# A nanobody meets a bacterial dehydratase, swap by swap

Our target was a putative bacterial pterin-4-alpha-carbinolamine dehydratase: MASDTEPLHERHSVKYEPGTSPLSSHEVGQLLEQVDGWTVEDSDGHMRLTKRIKFKGFLPAVDFVTKIAPIAEAEGHHPDLEVGYGYVTVHLFTHAANGLTDNDFILAAKIDRLLTKS

Our starting binder was this nanobody: QVQLQESGGGLVQPGGSLRLSCAASGFISSNLYLSWVRQAPGEGREWVSYISGADGSTYYADSVKGRFTIARDNVKNTLYLLMDSLKSDDTAVYYCARNFIIILKYGVQLFYDVWGQGTQVTVSS

Let us begin with the site, numbering each chain sequentially rather than by antibody convention. The target offered a helix bearing Ser25 through Glu33, a loop from Val35 to Trp38, and a strand from Thr39 to Asp42. The nanobody's first binding loop, CDR1, met the helix and loop, while its third, CDR3, lay against the helix and strand.

All the structures and shifts in binding came from computation, with nothing measured. Each candidate was built from, and compared with, the best so far, which I will call the working design.

## 1. Position 29

The swap p.Ser29Tyr, in CDR1, gave a better predicted binder and was kept. Serine had touched target Glu33 and hydrogen-bonded to the backbone of target Leu32. Tyrosine retained only the Glu33 contact, and binder Leu32 lost its own contact there, so the contacts did not explain the gain.

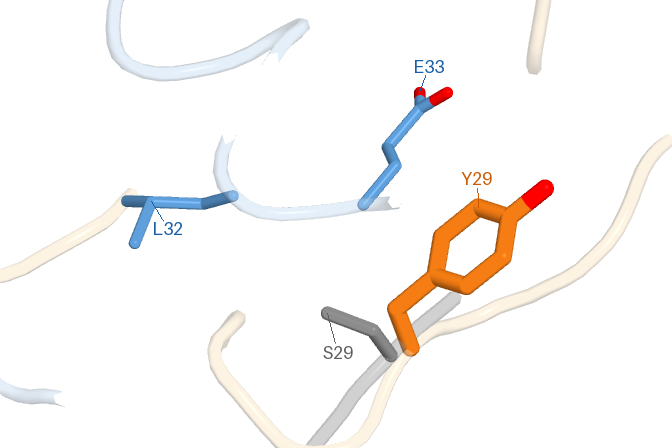
Here is p.Ser29Tyr, with the old side chain gray, the new one orange, and target Leu32 and Glu33 blue. These views use one predicted model apiece and draw its polar contacts as dashes; the description keeps to bonds found in a majority of the models.

## 2. Positions 29 and 98

Together, p.Tyr29Arg and p.Arg98Pro were predicted to weaken binding greatly. Both original residues had touched target Glu33, with Arg98 in CDR3 forming a salt bridge. The candidate could not be placed reliably. Proline lacks the charge and restricts the backbone, a plausible cause, though neither swap was isolated.

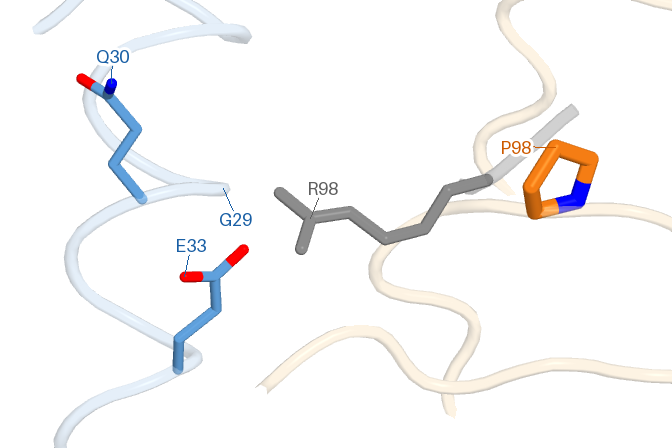
The swap p.Arg98Pro appears with target Gly29, Gln30 and Glu33.

## 3. Position 32

Back in CDR1, p.Leu32Phe was predicted to strengthen binding. Leucine had rested against target Leu32 alone, whereas phenylalanine also reached target Gly29 and Glu33. Glycine leaves room on a helix surface, and the ring probably filled it. Although binder Asn31 lost a contact with target Asp36, Phe32 joined the working design.

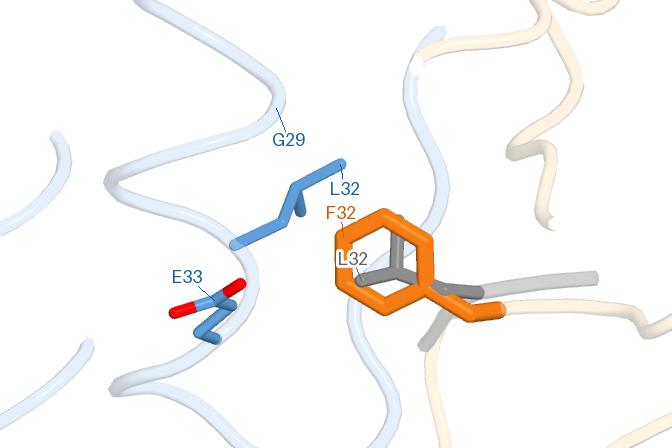
This is p.Leu32Phe beside target Gly29, Leu32 and Glu33.

## 4. Positions 98 and 101

Pairing p.Arg98Met with p.Ile101Thr in CDR3 produced a far poorer predicted binder, with no dependable pose. Ile101 had only grazed target Val40, while Arg98 had paired with target Glu33. Losing that salt bridge seemed the likelier cause, but the swaps came together.

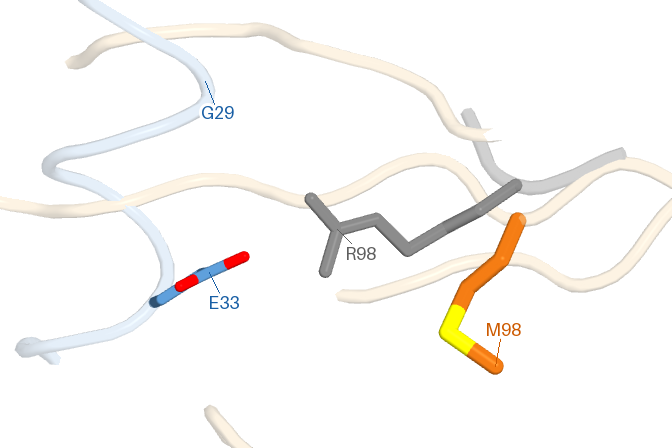
Overlaid on the earlier pose, p.Arg98Met appears with target Gly29 and Glu33.

## 5. Position 31

On its own, p.Asn31Lys was predicted to weaken binding sharply. This CDR1 asparagine had hydrogen-bonded to the backbone of target Leu32, Val35, Gly37 and Trp38. A compact amide both donates and accepts hydrogen bonds, while lysine's longer side chain only donates. That may be why no convincing pose emerged.

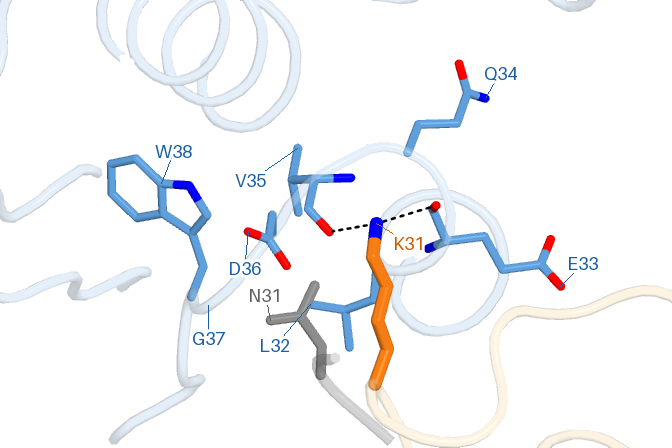
We see p.Asn31Lys beside target Leu32 through Trp38.

## 6. Positions 29 and 100

With p.Tyr29Ser and p.Phe100Tyr, predicted binding stayed about level, and neither was kept. Ser29 merely brushed the target. In CDR3, Tyr100 preserved phenylalanine's contacts with target Ser25, Val28, Gly29, Leu32 and Val40, adding a hydrogen bond to the Ser25 backbone. A gain there may have offset a loss at binder position 29.

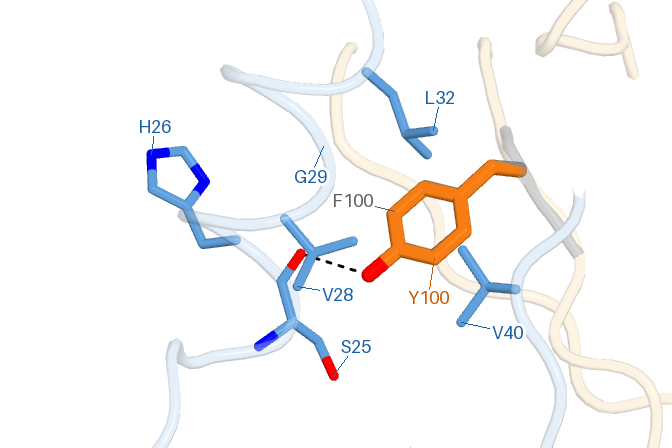
Target Ser25, Val28, Gly29, Leu32 and Val40 accompany p.Phe100Tyr.

## 7. Positions 31 and 101

The candidate carrying p.Asn31Pro and p.Ile101Phe was a much poorer predicted binder. Proline still touched target Leu32 but made none of asparagine's hydrogen bonds, and residue 101 remained peripheral. Binder Tyr29, Ser30 and Phe100 also lost contacts with target Glu33, Asp36 and Ser25, respectively. I would suspect a loosened CDR1, although the swaps were not separated.

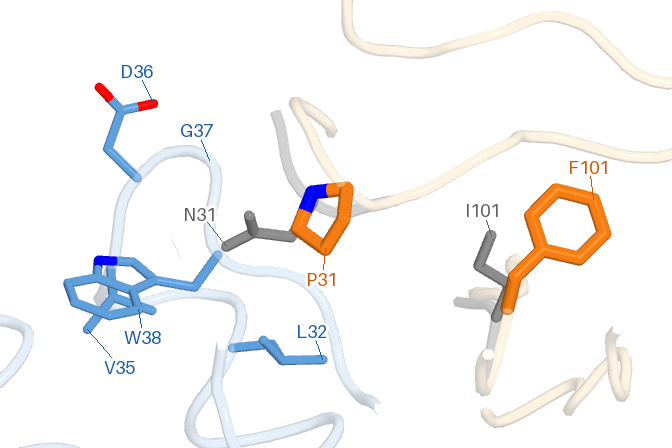
Here are p.Asn31Pro and p.Ile101Phe with target Leu32 and Val35 through Trp38.

## 8. Position 100

The swap p.Phe100His was predicted to weaken binding severely, and left the pose uncertain. Phenylalanine had covered a largely nonpolar patch spanning the target's helix and Val40. Histidine's smaller, more polar ring presumably suited that surface less well.

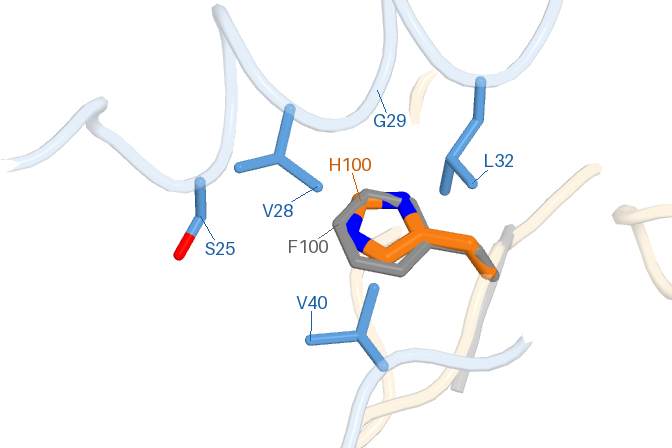
This view shows p.Phe100His with target Ser25, Val28, Gly29, Leu32 and Val40.

## 9. Positions 101 and 103

Combining p.Ile101Met and p.Ile103Leu in CDR3 made little predicted difference, so the working design stood. Met101 still only skimmed target Val40. Leu103 kept isoleucine's packing against target Thr39 and Glu41 and its backbone hydrogen bonds with Val40 and Asp42. Binder Phe100 and Ile102 lost touch with target Ser25 and Met47, respectively, at no evident net cost.

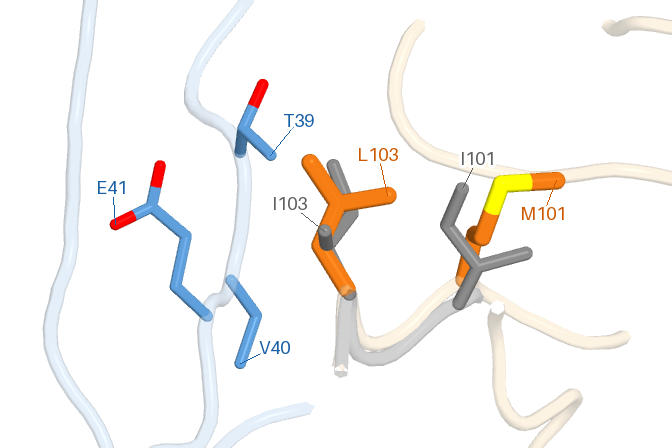
The swaps p.Ile103Leu and p.Ile101Met appear with target Thr39, Val40 and Glu41.

## 10. Positions 98 and 100

Next came p.Arg98Asn with p.Phe100Gln, a far poorer predicted binder that lacked a trustworthy pose. Neutral amides replaced both the charge facing target Glu33 and the ring covering the nonpolar patch. Either loss could have mattered.

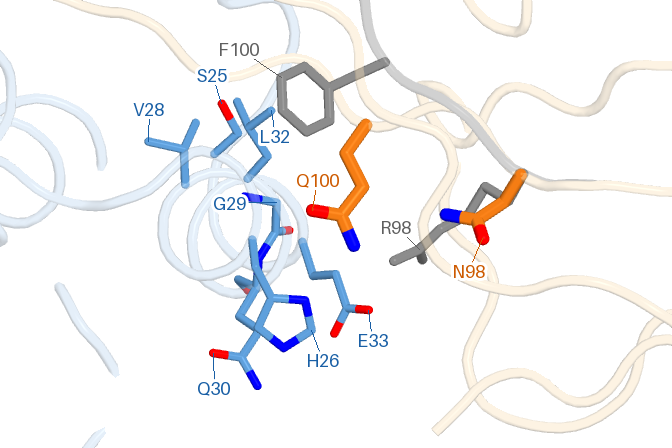
Laid onto the earlier pose, p.Phe100Gln and p.Arg98Asn appear with target Ser25, Val28, Gly29, Leu32 and Glu33.

## 11. Position 100

Alone, p.Phe100Glu was predicted to weaken binding greatly. No reliable placement emerged, but putting a carboxylate where the ring had met target Val28, Leu32 and Val40 would probably have stripped water from a charge without offering it a partner.

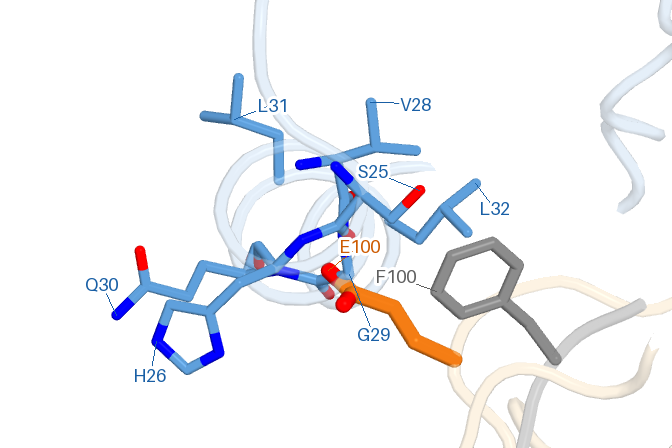
Here p.Phe100Glu is superimposed on the earlier pose, near target Ser25, Val28, Gly29 and Leu32.

## 12. Positions 31 and 98

The pair p.Asn31Met and p.Arg98Tyr made a much poorer predicted binder, whose position on the target was unresolved. Methionine lacked the amide that had engaged the target backbone, and tyrosine lacked the charge for target Glu33. We could not apportion the damage.

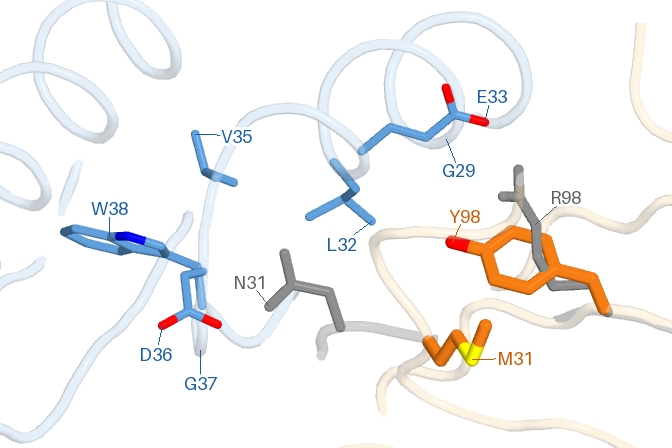
On the earlier pose, p.Asn31Met and p.Arg98Tyr are drawn with target Leu32, Glu33 and Val35 through Trp38.

## 13. Position 100

With p.Phe100Leu, binding was predicted to weaken steeply, and no credible pose was found. Leucine is nonpolar too, so greasiness alone apparently could not replace a broad, flat ring over target Gly29 and its neighbours.

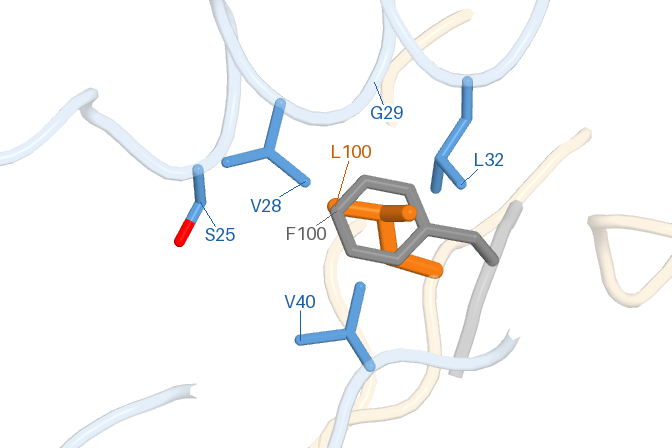
We see p.Phe100Leu with target Ser25, Val28, Gly29, Leu32 and Val40.

## 14. Position 104

Farther along CDR3, p.Leu104Arg left predicted binding essentially unchanged and was not kept. Arginine retained leucine's contact with target Asp42 and added a salt bridge to it. Competition from water may have cancelled the benefit.

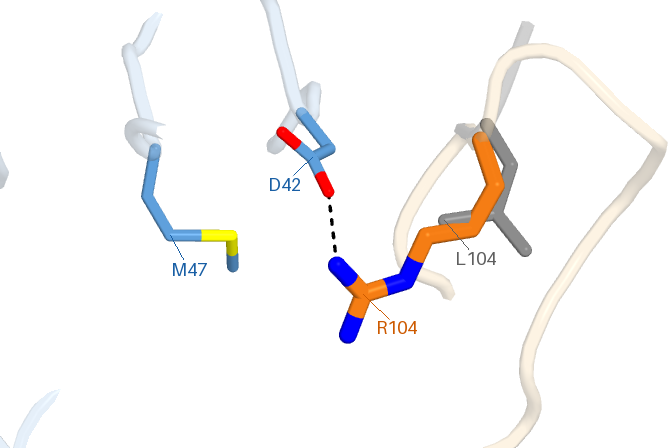
Target Asp42 and Met47 appear beside p.Leu104Arg.

## 15. Positions 100 and 111

Together, p.Phe100Trp and p.Phe111Val in CDR3 were predicted to strengthen binding, and both entered the working design. Tryptophan met the same target residues as Phe100, perhaps covering them more fully. Phe111 had leaned on target Ser25 and His26, whereas valine scarcely reached Ser25. Binder Phe32 and Ile102 lost contacts with target Gly29 and Val40, respectively. The contacts alone therefore did not explain the gain.

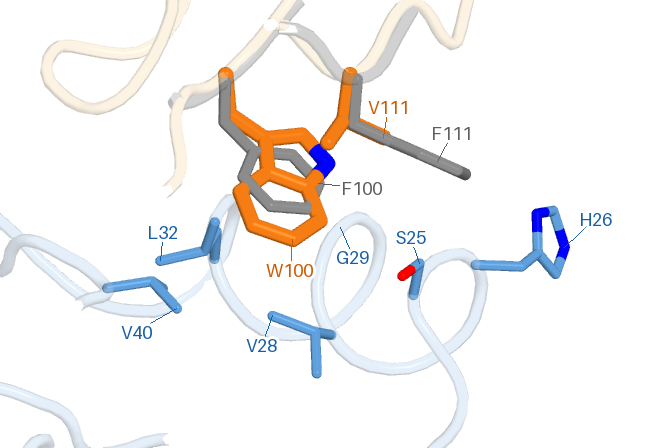
Here are p.Phe100Trp and p.Phe111Val with target Ser25, His26, Val28, Gly29, Leu32 and Val40.

## 16. Position 103

The swap p.Ile103Arg gave a comparable predicted binder and was set aside. Arginine kept the packing against target Thr39 and Glu41 and the backbone pairing with Val40 and Asp42. Such pairing needs no particular side chain, which probably explained the tolerance.

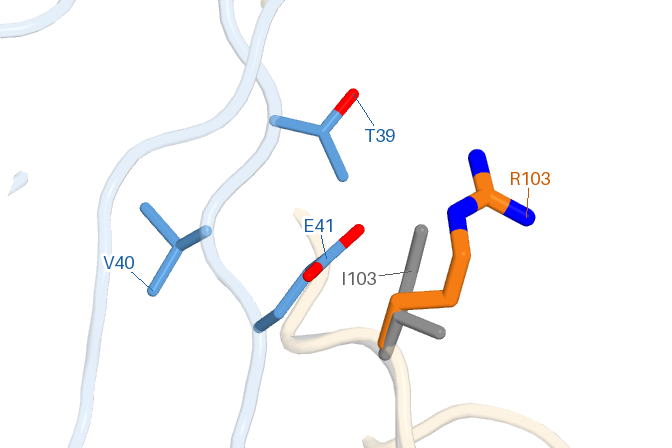
This is p.Ile103Arg beside target Thr39, Val40 and Glu41.

## 17. Positions 100 and 103

Combining p.Trp100Phe with p.Ile103Arg yielded a poorer predicted binder. Arg103 again preserved the strand contacts. Phe100 fell short of target Val40, although binder Phe32 regained target Gly29 and binder Ile102 picked up target Val40 and Asp42. Since p.Ile103Arg alone had been neutral, losing tryptophan was the likely cause.

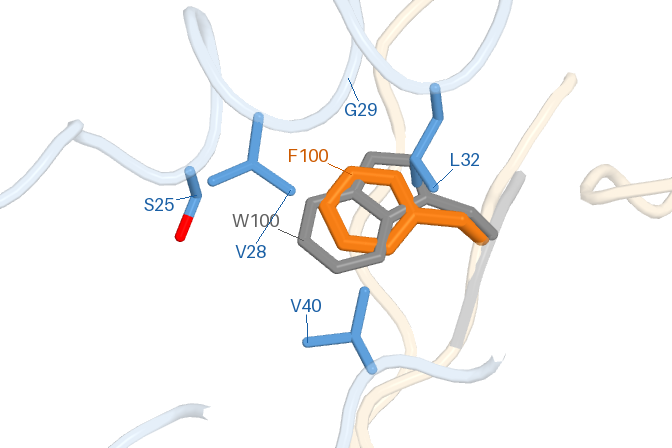
The swap p.Trp100Phe appears with target Ser25, Val28, Gly29, Leu32 and Val40.

## What the predictions favored

Candidate 15 was the best overall, carrying p.Ser29Tyr, p.Leu32Phe, p.Phe100Trp and p.Phe111Val. It was a far better predicted binder than the start, with moderate confidence in its modelled interface.

Its sequence was: QVQLQESGGGLVQPGGSLRLSCAASGFIYSNFYLSWVRQAPGEGREWVSYISGADGSTYYADSVKGRFTIARDNVKNTLYLLMDSLKSDDTAVYYCARNWIIILKYGVQLVYDVWGQGTQVTVSS

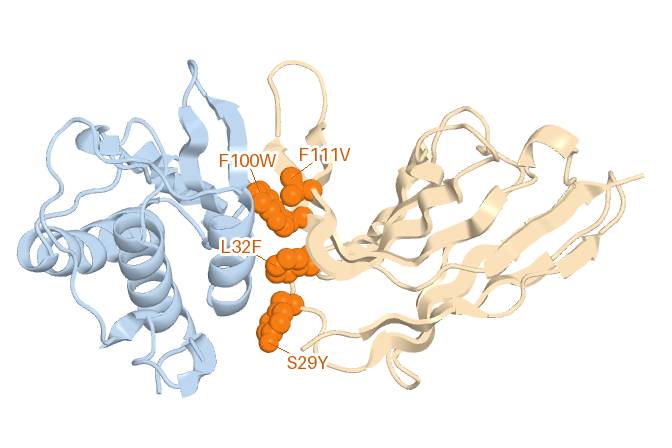
The whole complex shows the target in pale blue, the binder in pale orange, and side chains changed from the start as orange spheres.

So what did this target want? The predictions favored a large aromatic at binder position 100, preferably tryptophan, over the nonpolar patch. They favored asparagine at 31 to hydrogen-bond with the target backbone, and aromatics at 29 and 32 against the helix. Arginine at 98, opposite target Glu33, seemed worth keeping, though it was never changed alone. Position 103 contributed backbone pairing and tolerated different side chains, while an extra salt bridge at 104 brought no clear gain.

The predictions argued against smaller or charged residues at 100, even nonpolar leucine, against replacing the amide at 31, and, less directly, against removing the positive charge at 98.